# Mutations in an antibody Fv against an H-NS family protein

The target is an H-NS histone family protein from Burkholderiaceae.

Target sequence: MPTPSLKSIEAQIKKLQARAQALRDKDRKPVIAAIVRQMKAHDIGVAEIAEAMGKPRAPRRAAGKAVAAKPRKAVPIKYRHPETGDTWTGRGRTPRWIVEAEKAGTDRSSFAV

Starting Fv, numbered sequentially along each chain: VH: QVQLQESGPGLVKPSETLSLTCTVSGFSVTRYGVHWVRQAPGKGLEWLGVININYGDTYNTPFTSRLTISVDTSKNQFSLKLSSVTAADTAVYYCARVDVLYIHHWGQGTLVTVSS VL: EIVLTQSPDFQSVTPKEKVTITCRASQSVSKYLHWYQQKPDQSPKLLIKHASTLASGIPSRFSGSGSGTDFTLTINSLEAEDAATYYCQQSLAFPWTFGQGTKLEIK

Here is the predicted structure of the unmutated complex.
Amino acid sequence: MPTPSLKSIEAQIKKLQARAQALRDKDRKPVIAAIVRQMKAHDIGVAEIAEAMGKPRAPRRAAGKAVAAKPRKAVPIKYRHPETGDTWTGRGRTPRWIVEAEKAGTDRSSFAV
Amino acid sequence: QVQLQESGPGLVKPSETLSLTCTVSGFSVTRYGVHWVRQAPGKGLEWLGVININYGDTYNTPFTSRLTISVDTSKNQFSLKLSSVTAADTAVYYCARVDVLYIHHWGQGTLVTVSS
Amino acid sequence: EIVLTQSPDFQSVTPKEKVTITCRASQSVSKYLHWYQQKPDQSPKLLIKHASTLASGIPSRFSGSGSGTDFTLTINSLEAEDAATYYCQQSLAFPWTFGQGTKLEIK
């Protein structure tokens, strides 16, 4: 049974595990604020932090001379929430955010990308 | 284009049942639901409930025992019935449709007066 | 039930002035807060959706801000046709609720 969040998750799991170890510490807000202050003080952007954390920053060097790389394998996103940015391919269990919207009278085509 | 039009009697006697119809066009009544909202004269907007044929109805708490909202797919109509009315139920009644969790399409409203 | 409290209830304003209306929710509604304008004898009209997104066809003098419990509708240069009653509405949870309304009149 495949793990549904495999794709972007390996980087996330690594980051989350490193950060969340003693995660019962309620003092996260001051630490986050201090990090943001240091980032502003040194003109450091979020992208720089992500790169330092091991997230690859591929320039997509795909040589696009005529050819876009390989298609297909990934199932395309069919729906996007306009406020949260949450997405869904249309496959599998319907996300709660779509179910609640449909209960409120919205048709899911309103979220189509 | 999405259109909604309320209709029904303008006068209802106390203790009787208020019955309204919302005739719609420009969208599928089997895919979209309709909300009912009312406004007493000089007062604010009050949400009454919503129905989507695939999920049923949901009513505002004070109305759960008196309110019935329904849909007739063959007529492209939604209906509202409110039983045991009093003067407090005098209001303009709107039917409305959402786009994405916000009400964008409103009917013109119909005034219902509850009076002896 | 999520209660929305608007302020002020009423304001008399001069054309060209900036008007600010607030809406406070009794608990967080995230960005699921919308603003409507209603003129006498008319249906409400959507102004702002999801706290800050201007609805199609609405003049840019209208703007919205906020998230969670505190929201603001701003009219940057009031015009005579903006005399109306304004409502906030949350769609995070049933029952959906409206604020009590803010009536703007032109001086």

All structures and binding outcomes here are computed, and none come from experiment.

## Aromatic contacts in CDR-H2 and the light chain

The first candidate, heavy-chain Y55->R / light-chain Y32->H, is disfavored by the calculation relative to the starting design. Heavy-chain Y55 lies against target V99, E102 and K103 and hydrogen-bonds to E102, while light-chain Y32 packs against and hydrogen-bonds to target H81. The mutant cannot be placed reliably, and the effects of the two mutations cannot be separated.

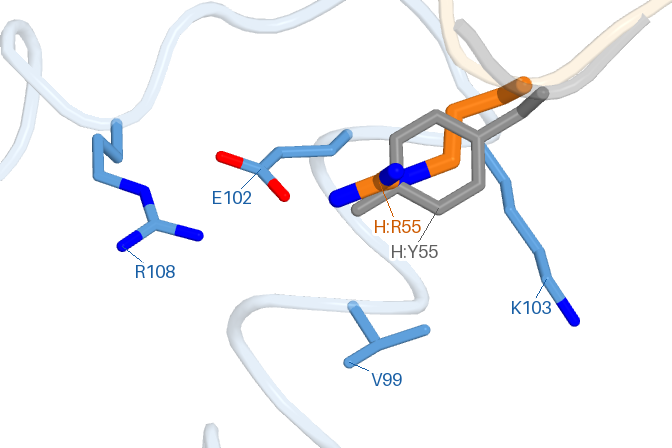
Heavy-chain Y55->R near target V99, E102, K103 and R108, with the old side chain gray, the new one orange and target residues blue. The close-ups each come from a single predicted structure, whose polar contacts are dashed; only those that persist from model to model count as bonds in the text.

Light-chain F94->L is predicted to destabilize the complex. In CDR-L3, F94 covers target K103 and A104. Leucine may offer too little surface in this setting, although its pose is too uncertain to confirm that.

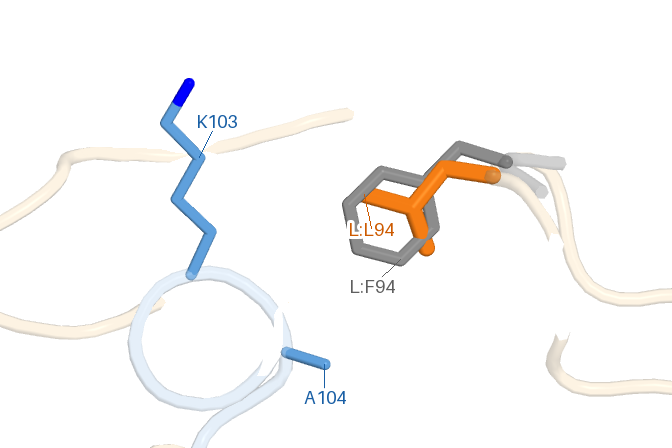
Light-chain F94->L beside target K103 and A104.

## CDR-H3, CDR-H1 and CDR-L1

The calculation is indifferent to heavy-chain V100->Q, so the starting design remains the current lead. In CDR-H3, valine contacts target P82, S110 and F111. Glutamine keeps P82 and F111 and hydrogen-bonds to the S110 backbone, apparently an even trade of packing for a polar contact.

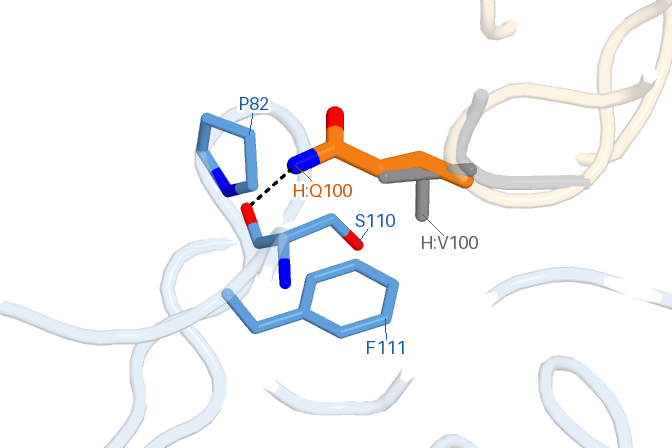
Heavy-chain V100->Q with target P82, S110 and F111.

Heavy-chain R31->H / D99->S / V100->H is strongly disfavored by the calculation. In the current lead, R31 of CDR-H1 forms a salt bridge with target D107, the D99 backbone hydrogen-bonds to target T106, and V100 supplies nonpolar packing. No dependable pose emerges. A mostly neutral histidine would replace arginine's charge poorly, but any of the mutations could contribute.

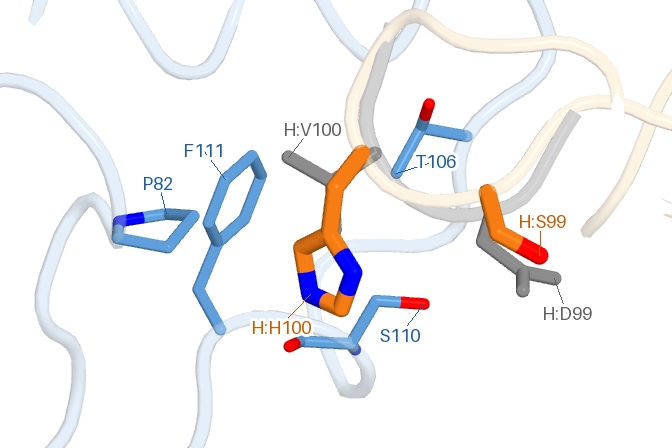
Heavy-chain D99->S / V100->H near target P82, T106, S110 and F111.

Heavy-chain R31->H / light-chain K31->H / light-chain Y32->N is predicted to destabilize the complex greatly. It alters the residues behind the salt bridge to target D107, a marginal contact with target E83, and the hydrogen bond to target H81. Asparagine lacks tyrosine's reach and ring surface, which may matter, but the new contacts are unresolved.

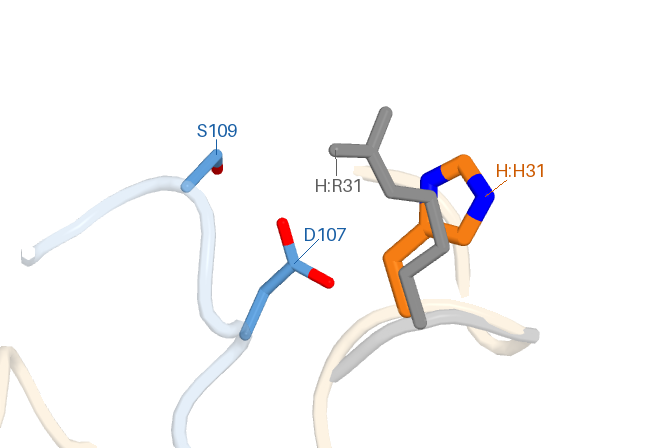
Heavy-chain R31->H beside target D107 and S109.

## CDR-H3 and CDR-L3

Heavy-chain V98->P / light-chain L92->Y / light-chain F94->L is favored by the calculation and becomes the current lead. Where L92 has no steady contact, Y92 packs against target R96 and hydrogen-bonds to it through its own backbone. P98 retains target G105 but not T106, and L94 retains target K103 but not A104.

The pose also shifts: heavy-chain R31 exchanges its salt bridge for a backbone-to-backbone hydrogen bond with target D107, and heavy-chain H35 and N52 settle against target A104 and G105, respectively. The new R96 contact plausibly helps, but no single mutation can take the credit.

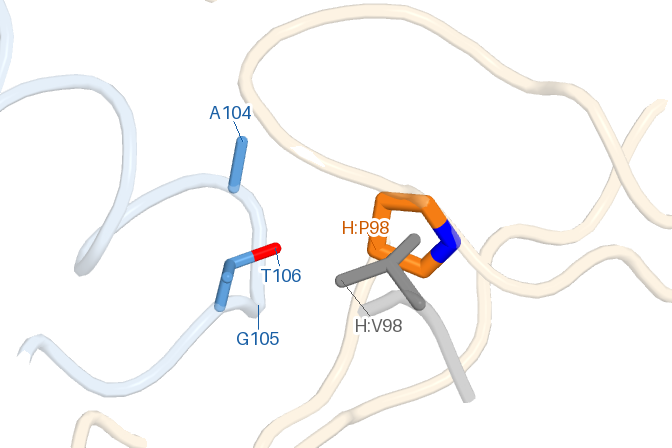
Heavy-chain V98->P with target A104, G105 and T106.

Light-chain L94->V is disfavored by the calculation. Valine keeps target K103, adds A104 and makes a backbone hydrogen bond to E100. However, heavy-chain P98, D99 and L101 lose contacts with target G105, T106 and E100, suggesting that the local gain comes at the expense of CDR-H3.

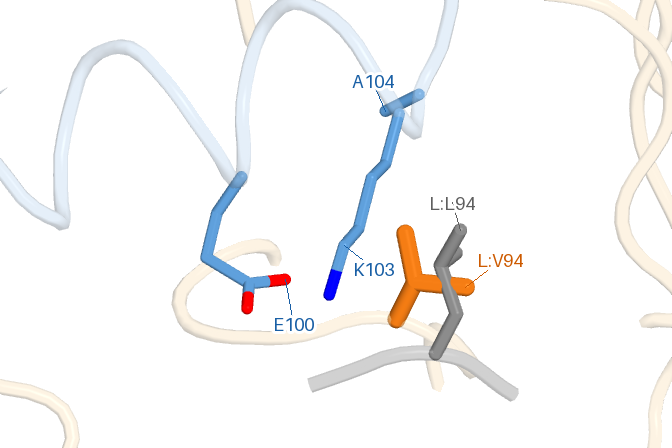
Light-chain L94->V near target E100, K103 and A104.

Heavy-chain V100->N is predicted to destabilize the complex. Valine now sits among the rings of target H81, P82, W97 and F111. Burying an amide there may be costly, although the mutant yields no trustworthy pose to inspect.

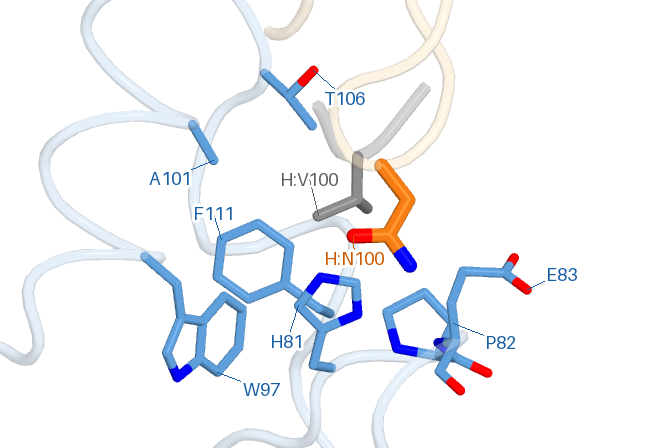
Heavy-chain V100->N among target H81, P82, E83, W97, A101, T106 and F111.

The calculation disfavors light-chain Y92->E. Glutamate could in principle pair with target R96, yet the candidate has no well-defined pose. Tyrosine's broad surface may suit this arginine better than an opposite charge does.

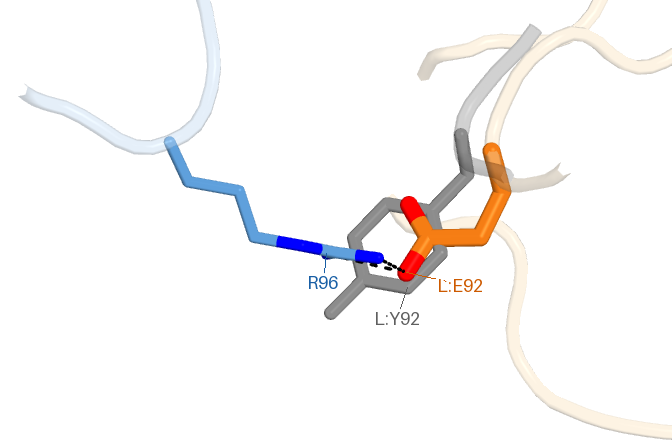
Light-chain Y92->E beside target R96.

With light-chain L94->M, the complex is predicted to be less stable. The side chain's contact moves from target K103 to A104. Flexible methionine may fit this pose less well than leucine, although that small change does not establish a cause.

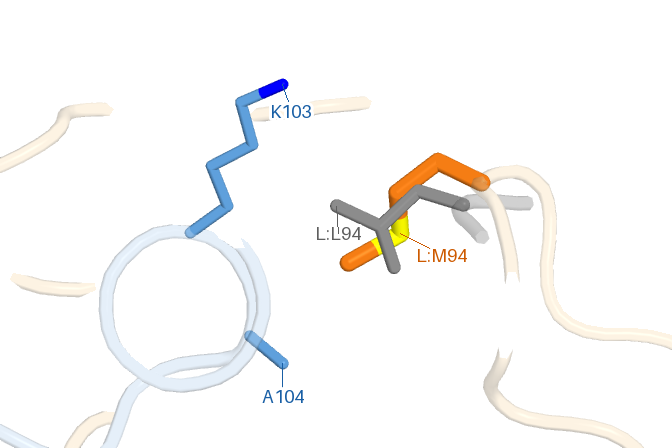
Light-chain L94->M with target K103 and A104.

Heavy-chain V100->L is disfavored by the calculation. Leucine holds target P82 and F111 but gives up H81 and W97, and the backbone hydrogen bond to target T106 passes from heavy-chain D99 to L100. Heavy-chain Y32 and L101 also lose packing, so the extra bulk may unsettle neighboring residues.

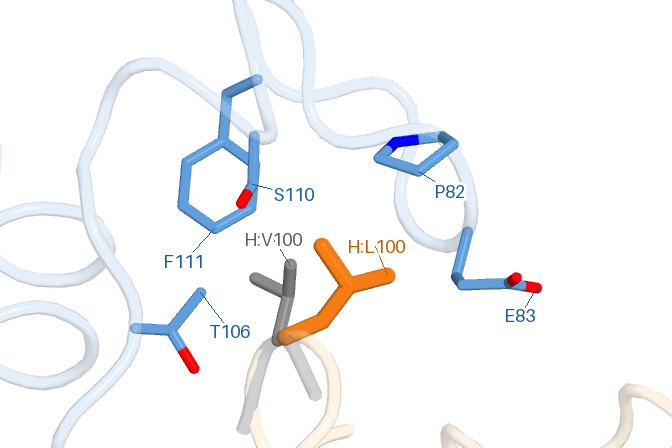
Heavy-chain V100->L near target P82, E83, T106, S110 and F111.

Heavy-chain L101->F is predicted to stabilize the complex and is carried forward. Leucine contacts target W97, E100 and A101, whereas phenylalanine spans A101 and H81, and light-chain Y32 gains a hydrogen bond to that histidine. A better fit around target H81 seems to outweigh the contacts that CDR-H3 loses, including those with target P82 and G105.

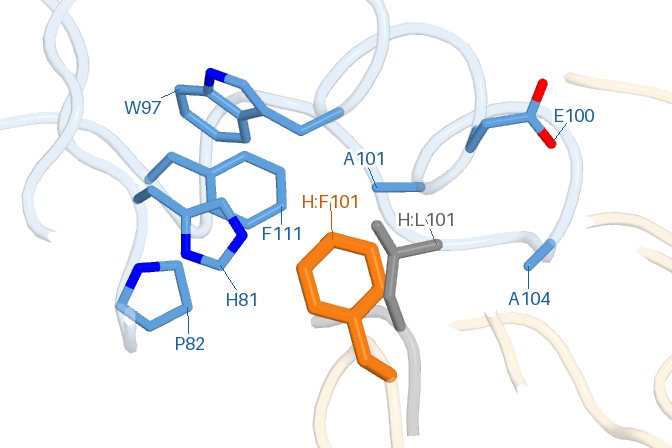
Heavy-chain L101->F among target H81, P82, W97, E100, A101, A104 and F111.

## CDR-L1 and CDR-H1

The calculation strongly disfavors light-chain Y32->M. Methionine has neither a ring nor a hydroxyl to reproduce tyrosine's hydrogen bond to target H81, and the candidate cannot be positioned with confidence. Because this mutation stands alone, it points to the tyrosine as a key residue.

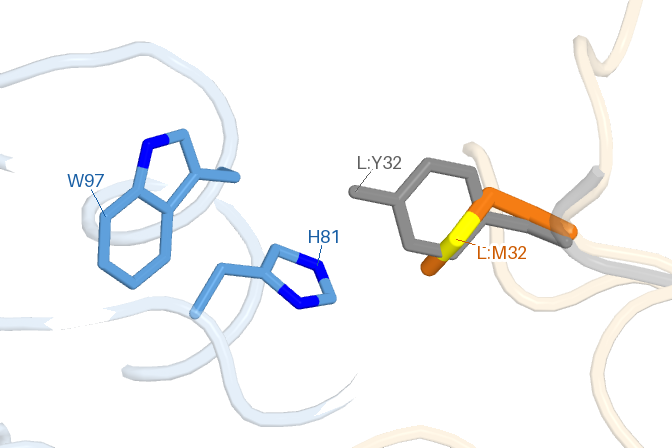
Light-chain Y32->M beside target H81 and W97.

For heavy-chain R31->S / light-chain Y32->L, a large destabilization is predicted. The resulting pose is uncertain. Serine could in principle keep the backbone hydrogen bond to target D107, whereas leucine's side chain cannot hydrogen-bond to target H81, making the light-chain mutation the likelier cause.

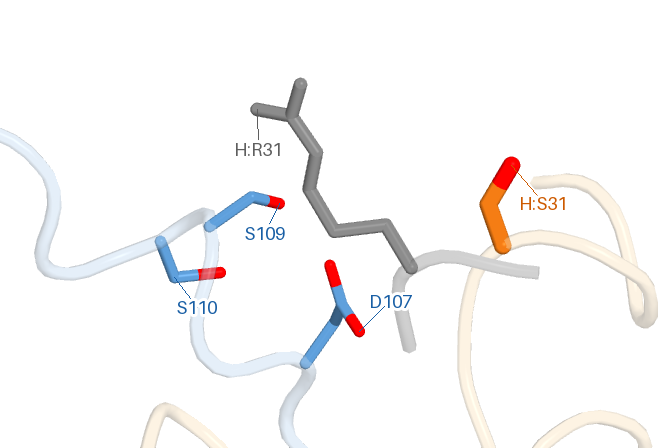
Heavy-chain R31->S with target D107, S109 and S110.

## CDR-H3 and CDR-H2

Heavy-chain V100->S is favored by the calculation and enters the current lead. With heavy-chain F101 in place, valine packs only against target T106 and F111, and serine instead makes a backbone hydrogen bond to T106. Heavy-chain Y32 and Y55 gain packing with target D107 and K103, and heavy-chain N52 switches its hydrogen bond from the target G105 backbone to that of E102. Heavy-chain R31 and H35 lose contacts, but the smaller side chain may let the loops settle better overall.

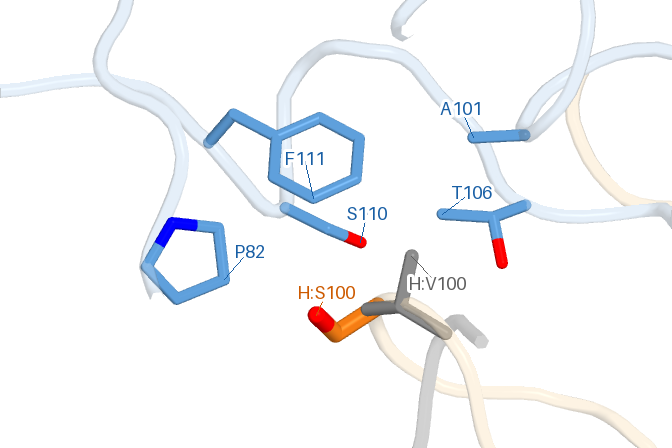
Heavy-chain V100->S near target P82, A101, T106, S110 and F111.

Heavy-chain N52->H / D99->T is predicted to stabilize the complex, and both mutations are kept. H52 rests on target G105 in place of asparagine's bond to the target E102 backbone, while position 99 only grazes target T106 before and after. Heavy-chain R31 and Y55 gain hydrogen bonds to target D107 and heavy-chain H35 regains packing with target A104, though packing against target D107 and K103 is reduced. The added bonds may explain the gain, which cannot be assigned to either mutation alone.

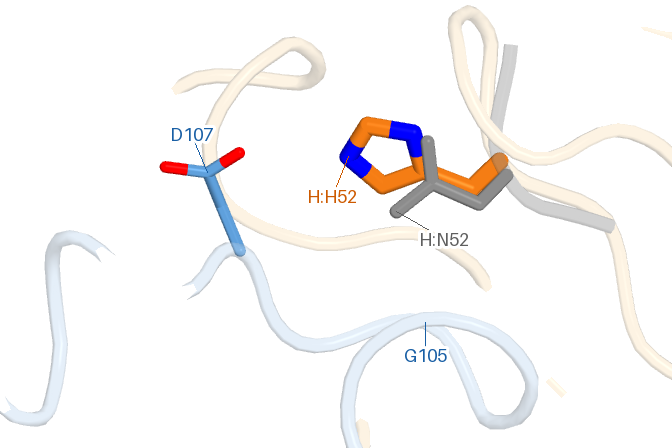
Heavy-chain N52->H beside target G105 and D107.

Heavy-chain H52->N / P98->H is heavily disfavored by the calculation. Both original residues lie against target G105, and no reliable pose survives their replacement. Since earlier leads accommodate N52, crowding by histidine at position 98 is a reasonable suspicion, though the reversion may also contribute.

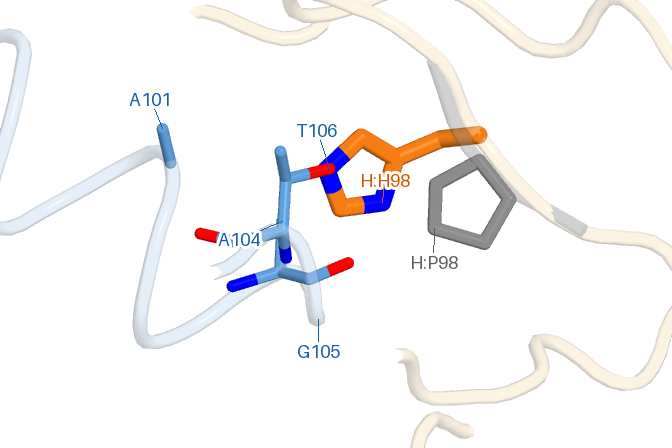
Heavy-chain P98->H with target A101, A104, G105 and T106.

## The interface as a whole

The best design carries heavy-chain N52->H / V98->P / D99->T / V100->S / L101->F and light-chain L92->Y / F94->L. The calculation favors it over the start by a wide margin, with moderate confidence in the predicted interface.

Final Fv: VH: QVQLQESGPGLVKPSETLSLTCTVSGFSVTRYGVHWVRQAPGKGLEWLGVIHINYGDTYNTPFTSRLTISVDTSKNQFSLKLSSVTAADTAVYYCARPTSFYIHHWGQGTLVTVSS VL: EIVLTQSPDFQSVTPKEKVTITCRASQSVSKYLHWYQQKPDQSPKLLIKHASTLASGIPSRFSGSGSGTDFTLTINSLEAEDAATYYCQQSYALPWTFGQGTKLEIK

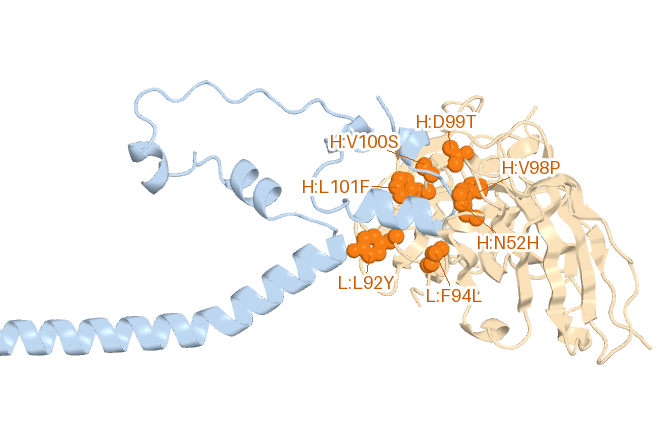
The final complex, with the target pale blue, the binder pale orange and side chains that differ from the start as orange spheres.

The predictions favor a binder that fits closely around target A104 to D107. Heavy-chain R31, G33 and S100 hydrogen-bond to this stretch through their backbones, and heavy-chain H35 and Y55 through their side chains. Heavy-chain H52 and P98 cover target G105, while heavy-chain V50 and light-chain W96 give target A104 nonpolar partners.

They also favor aromatic residues around target H81, R96 and W97. The best-supported choices are a hydrogen-bonding tyrosine at light-chain 32 and phenylalanine at heavy-chain 101, with tyrosine preferred to glutamate at light-chain 92.

Other preferences depend on context. A small serine is favored at heavy-chain 100 alongside F101, while asparagine and leucine are disfavored alongside L101. At light-chain 94, leucine is preferred to valine and methionine in the shifted pose, although it is disfavored as a lone mutation of the start. The predictions argue most clearly against replacing light-chain Y32 and, more tentatively, against a bulky residue at heavy-chain 98 or local gains that cost contacts in neighboring loops.